User: What is the target, and where does the binder sit?

Expert: It is a VRR-NUC domain-containing protein from Bacteroidales, possibly one domain of it. The site spans its N-terminal helical region, a loop, the following helix and a helix near the C-terminus.

User: Here is the target: MRVLQAIREGRDPKTVKRPKRDPSEGPTESQIQQSCIKWFQMQHRALWEDGVLFHIANEGIRLGGQGGRIKREGIVKGVADLCLAIPRHGYGALYIEMKRPGCYQQPEQKTWQKNIERHGNKYVVCKSLDEFMVTINRYLAQ
And the starting 64-residue minibinder: SYEAERKLFRQIMSLLAAMSPREARRLFEDVMFELMEEGASEEQIKFMDELHEAYRELMRRKAQ

Structure prediction before any mutation:
């Protein structure tokens, strides 16, 4: 709680030292996604407990031969990171691709986006906790 | 306490207002993450919601 403590004490939060990570890189995509999930667990506890927001396990365990078996089990290229399986606003579900700021979808992700949008779903790219919070709250609103 | 909470809110918003949009985004995310680590009480969730709404309004003004 070093940033908040500095603020409470009237110290500049930029002076807070952090455990070593390359500070010039900022948070990874995984770190942004983890913050988003933690926020959803807090803010939308009942929905989280119902399992309607989930990480789409579309990255197979990478070992020899396993890539072929995972494909036969229905892995699809370009699938988003998260699904919120609640119909709203005429959409069947919401799919969210997580990215760092300044990073973009891969071609397979753009193709998959177009395909599922054509089938009546909503797809959003989120590059920050703020964008994720807005996306979820707007989608869940009446 | 309510007084401490209002002081913290004002301190955070004052800092955010004085920063570039990039710096403000980073600070907001650090603050939100640390608030989430402190717990999930009803009061904390309301504070985070209020802070997020104020942050969004501030960022909209910075973009003008």
């Amino acid at each position: 709680m070093r940033v908040l403590q500095a603020i409470r004490e009237g110290r500049d939060p930029k002076t807070v030292k952090r455990p070593k990570r390359d500070p010039s890189e900022g948070p990874t995509e995984s770190q942004i996604q983890q913050s988003c999930i933690k926020w959803f667990q807090m803010q939308h506890r009942a929905l989280w407990e119902d399992g309607v927001l989930f990480h789409i396990a579309n990255e197979g365990i990478r070992l020899g031969g396993q890539g072929g078996r995972i494909k036969r089990e229905g892995i699809v290229k370009g699938v988003a990171d998260l699904c919120l399986a609640i119909p709203r606003h005429g959409y069947g579900a919401l799919y969210i691709e997580m990215k760092r700021p300044g990073c973009y979808q891969q071609p397979e992700q753009k193709t998959w986006q177009k395909n599922i949008e054509r089938h009546g779903n909503k797809y959003v790219v989120c590059k920050s906790l703020d964008e994720f919070m807005v996306t979820i709250n707007r989608y869940l609103a009446q | 306490s309510y007084e401490a909470e209002r002081k913290l809110f004002r301190q955070i918003m004052s800092l955010l207002a004085a920063m570039s949009p990039r710096e403000a985004r980073r600070l907001f995310e650090d603050v939100m993450f640390e608030l989430m680590e402190e717990g999930a009480s009803e009061e904390q969730i309301k504070f985070m919601d209020e802070l997020h709404e104020a942050y969004r309004e501030l960022m909209r003004r910075k973009a003008q």
How should I read the outcomes?

Expert: Structures and outcomes alike come from a predictive model, and real binding may differ. Each variant is compared with the working design, the best so far.

User: What does F28W do?

Expert: It is predicted to bind more tightly and becomes the working design. On binder helix 2, Phe28 only grazes target Asp130, whereas tryptophan rests against Leu129, Asp130 and Met133. The larger ring probably covers nonpolar surface that phenylalanine cannot reach.

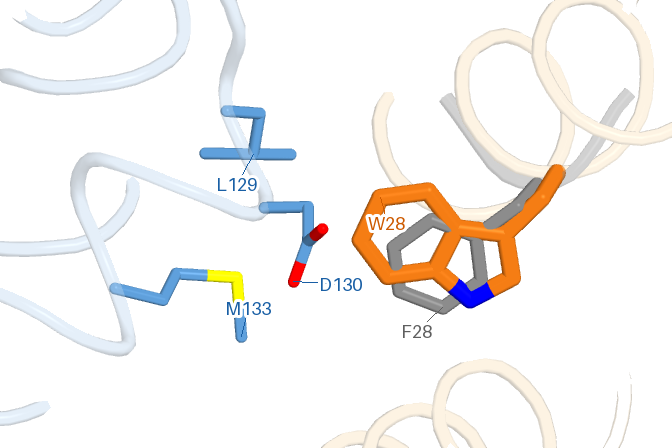
F28W beside target Leu129, Asp130 and Met133, with the old side chain gray, the new one orange and target residues blue. Each close-up shows one of several predicted models, with close polar atoms joined by dashes; a bond that most other predictions lack is treated as absent in the text.

User: And R22K?

Expert: Predicted affinity is about level, so Arg22 stays. Neither basic side chain makes a lasting target contact from this helix 2 position, and the loss of binder Glu38's contacts with target Arg2 has no evident cost.

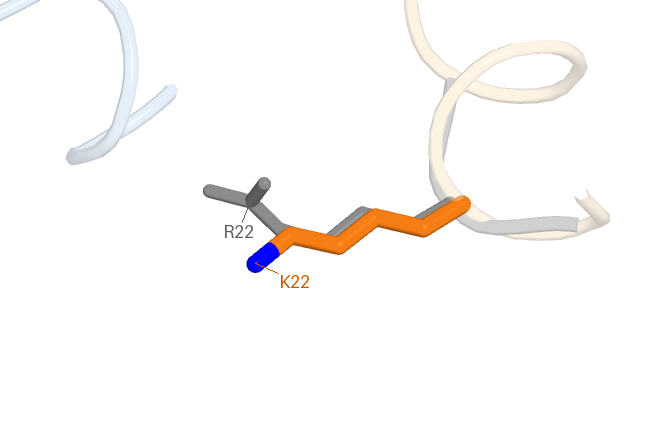
R22K, with no target residue near enough to draw.

User: What about E29F?

Expert: It scores below the working design and is dropped. Glu29, on helix 2, skims target Pro27 and Ser128, while phenylalanine lies against Pro27, Ile32, Ser35 and Leu129. However, binder Glu34 and Glu38 lose their salt bridges to target Arg2, which may outweigh the added packing.

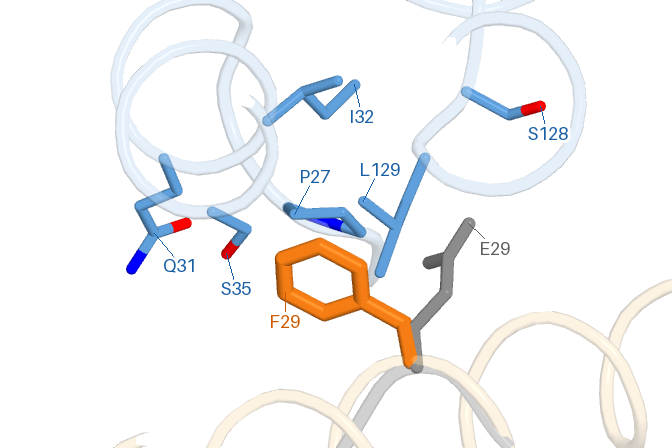
E29F with target Pro27, Ile32, Ser35 and Leu129.

User: How does R26L fare?

Expert: It brings a predicted gain and is kept. Both side chains reach only lightly from helix 2 to the target loop around Gly26 and Pro27, but binder Arg22 gains a hydrogen bond to target Ser24's backbone. Removing a positive charge near a basic stretch of the target may also help.

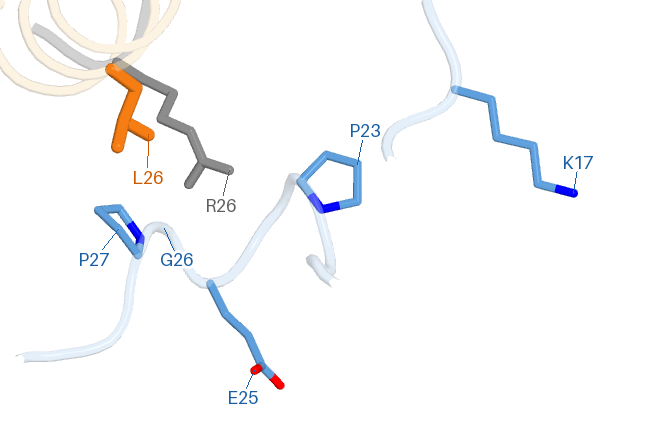
R26L near target Pro23, Gly26 and Pro27.

User: What happens with Q11R?

Expert: Predicted binding hardly changes, and Gln11 stays. This helix 1 glutamine touches target Ile7 and hydrogen-bonds to its backbone. Arginine does both and adds a bond to target Arg8's backbone, without apparent benefit.

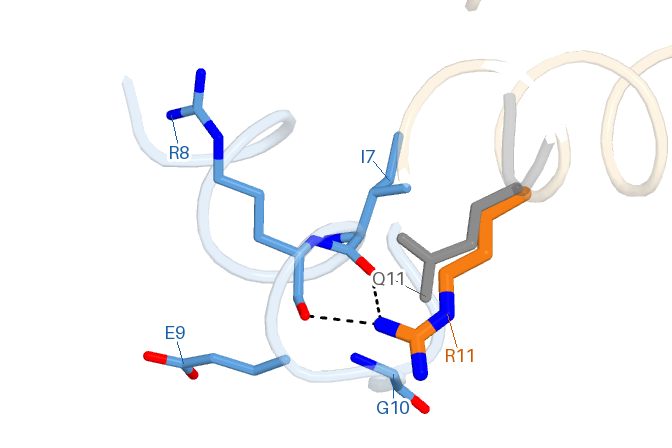
Q11R with target Ile7 and Arg8.

User: And W28N/M36Y/D49Q?

Expert: Predicted affinity falls steeply, so none is kept. The binder shifts, and on helix 2, Asn28 loses all of tryptophan's packing. Met36 lay against target Ser35, Lys38, Trp39 and Met42; Tyr36 instead meets Pro27, Ile32, Ser35 and Leu129. On helix 3, position 49 moves from target Gln43 to Met133. Disturbing two hydrophobic anchors is a plausible cause, though the mutations cannot be separated.

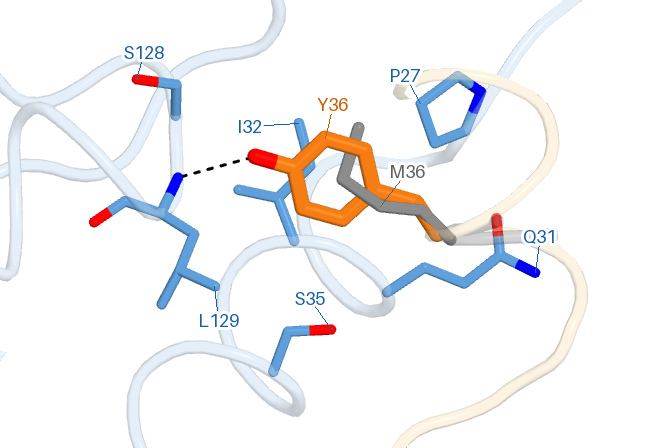
M36Y, with the old binder laid onto the new pose, near target Pro27, Ile32, Ser35 and Leu129.

User: What does L8Y do?

Expert: It is predicted to impair binding and is discarded. Leu8, on helix 1, nestles against target Leu4, Ile7 and Arg8. Tyrosine hydrogen-bonds to Arg8 but leaves Leu4, and binder Gln11 loses its hold on target Ile7. The longer ring seems to fit this patch less well.

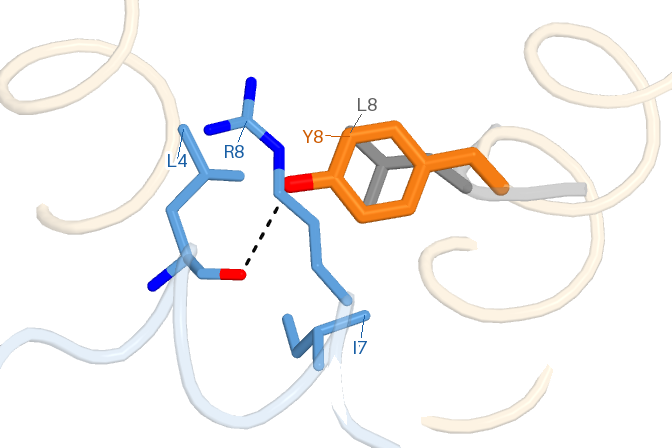
L8Y with target Leu4, Ile7 and Arg8.

User: How about E29F/F33V/D49N?

Expert: This variant scores above the working design and replaces it. On helix 2, Phe29 turns glancing contacts into packing against target Pro27, Ile32, Ser35 and Leu129, while Val33, like Phe33, only brushes Ser35. On helix 3, Asn49 hydrogen-bonds to target Gln43, which aspartate scarcely reached.

Since E29F alone was a predicted loss in an earlier working design, context appears to matter. A smaller residue one turn away might accommodate the ring, but no single mutation can take the credit.

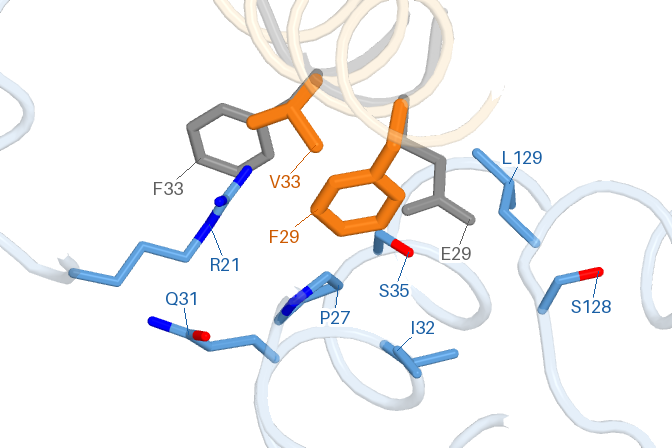
E29F and F33V with target Pro27, Ile32, Ser35 and Leu129.

User: And L26Y?

Expert: It is predicted to bind about as well, so Leu26 remains. Where leucine skims the target loop, tyrosine lies along Glu25, Gly26 and Pro27, with hydrogen bonds to Arg21 and Gly26. The contacts do not explain the lack of gain.

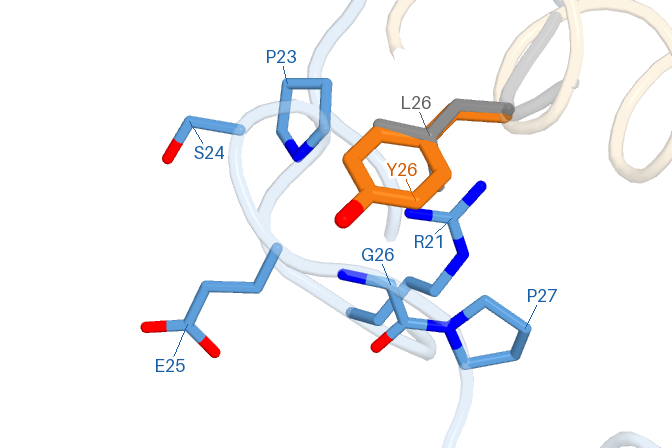
L26Y with target Arg21, Glu25, Gly26 and Pro27.

User: What comes of V31I?

Expert: Predicted affinity holds steady, and Val31 stays. Valine on helix 2 already touches target Leu4. Isoleucine also reaches Ile7, perhaps adding little because binder helix 1 already covers that residue.

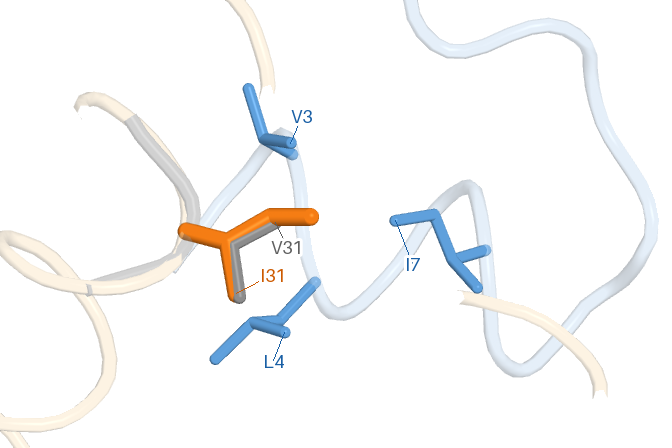
V31I with target Val3, Leu4 and Ile7.

User: What about L35R/M36R/M48F?

Expert: It is a large predicted loss and is rejected. Binder Leu35 and Met36, on helix 2, covered target Leu4 and the patch around Trp39 and Met42, while Met48, on helix 3, also met Met42. The variant cannot be placed reliably, so its contacts are unknown. Putting charges against largely nonpolar surfaces could be costly, though M48F may contribute.

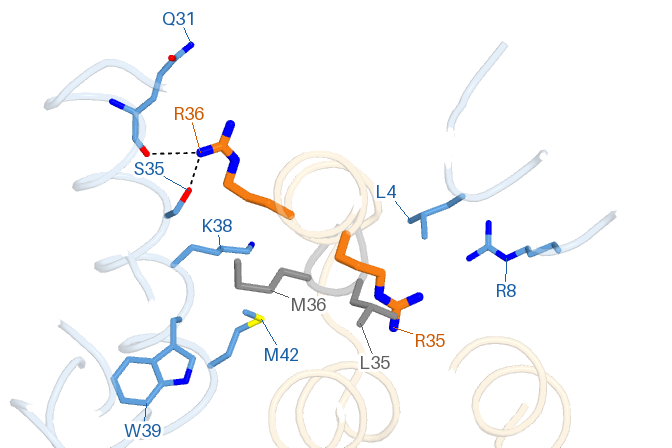
L35R and M36R with target Leu4, Lys38, Trp39 and Met42.

User: And L8Y/M19W/E38A?

Expert: It is predicted to bind far more weakly and is set aside. It replaces Leu8 at the target's N-terminal helix, enlarges a binder loop residue that grazes target Lys14, and removes helix 2's salt bridge from Glu38 to target Arg8. No dependable arrangement emerges to show new contacts. L8Y was unfavorable alone, but its share here is unclear.

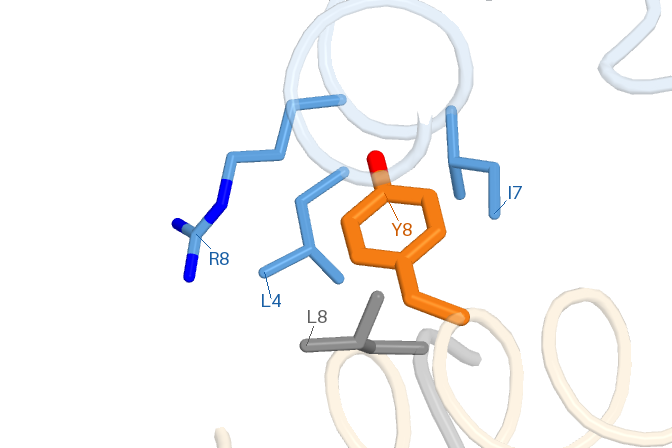
L8Y beside target Leu4, Ile7 and Arg8.

User: How does Y55R fare?

Expert: Predicted affinity falls, so Tyr55 stays. This helix 3 ring rests on target Asp130, whereas arginine finds no stable partner despite its complementary charge. Binder Trp28 and Phe29 also lose contact with target Met133 and Leu129 respectively, suggesting that tyrosine supports the surrounding packing.

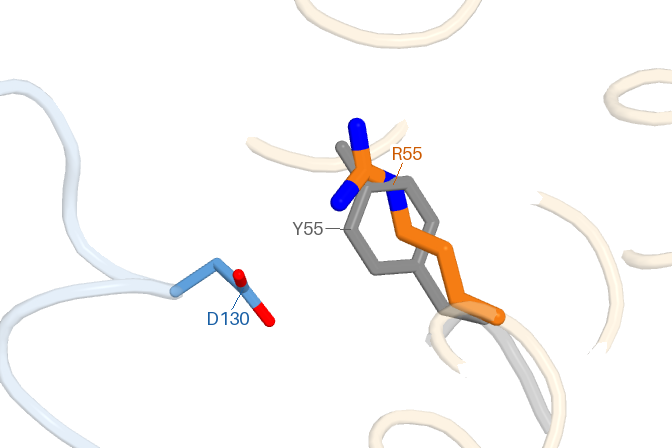
Y55R with target Asp130.

User: What does R22K do in this working design?

Expert: It scores about the same and is not adopted. Arg22 now hydrogen-bonds to target Ser24's backbone, and lysine does too, so either donor seems adequate.

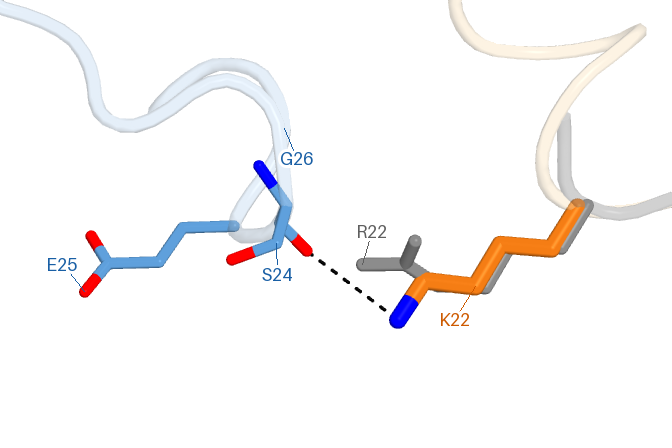
R22K with target Ser24, Glu25 and Gly26.

User: And Q11F/F29H/V33L?

Expert: The combination is predicted to impair binding and is dropped. Phe11 still touches target Ile7, but its ring cannot make glutamine's hydrogen bond. His29 gains a hydrogen bond to target Ser35 but gives up Ile32, and Leu33 stays as marginal as valine. Binder Asn49 also loses its bond to target Gln43. Any of these changes could contribute.

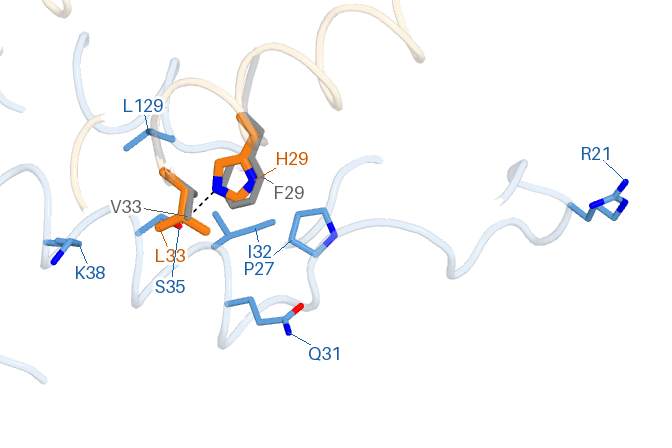
F29H and V33L with target Pro27, Ile32, Ser35 and Leu129.

User: What about E34D/E37D/I45L?

Expert: Predicted binding is essentially unchanged, so the working design stands. On helix 2, Glu34 hydrogen-bonds to the backbone of target Val3 and Leu4; Asp34 does likewise and also reaches Met1 and Arg2. Neither acid at binder position 37 has a steady partner, and Leu45 on helix 3 meets target Met42 as isoleucine did. These conservative mutations appear tolerated together.

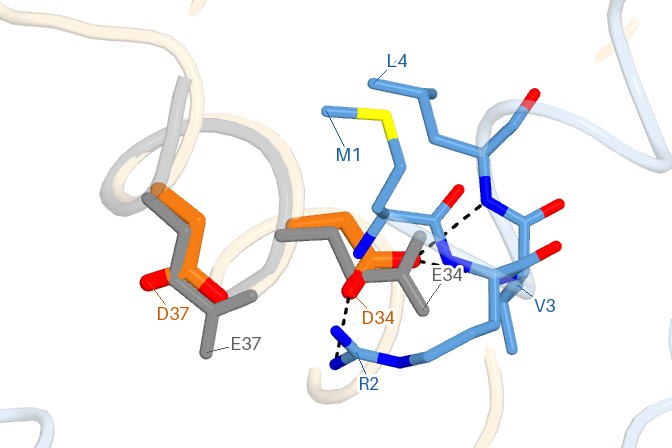
E34D and E37D with target Met1, Arg2, Val3 and Leu4.

User: Which design is best overall?

Expert: The one carrying R26L/F28W/E29F/F33V/D49N, which has a confidently modelled interface and is predicted to bind far more tightly than the start. Its sequence is: SYEAERKLFRQIMSLLAAMSPREARLLWFDVMVELMEEGASEEQIKFMNELHEAYRELMRRKAQ

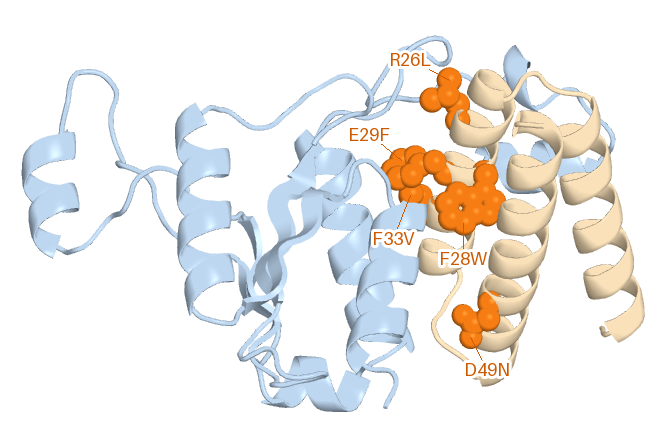
The final complex, with the target pale blue, the binder pale orange and side chains that differ from the start as orange spheres.

User: What does this target want from a binder?

Expert: The predictions favor broad hydrophobic coverage. Aliphatic side chains at binder positions 8, 12, 15, 31 and 35 cover target Leu4 and Ile7, while binder Met36, Ile45 and Met48 surround target Met42. Tryptophan at binder position 28 and tyrosine at 55 suit the target helix around Asp130. Binder Phe29 fits by target Pro27 and Ile32, but is favored only in a design also carrying Leu26, Val33 and Asn49.

Around that core, the models place binder hydrogen-bond donors at 11 and 22 against the target backbone, an acid at 34 against its N-terminus, and acids at 23, 30 and 38 against its basic residues.

They disfavor tyrosine at binder position 8, arginine at 55, and combinations that put polar or charged side chains in place of the hydrophobic ones on helix 2. Extra contacts alone, as at 11, 26 and 31, do not ensure a predicted gain.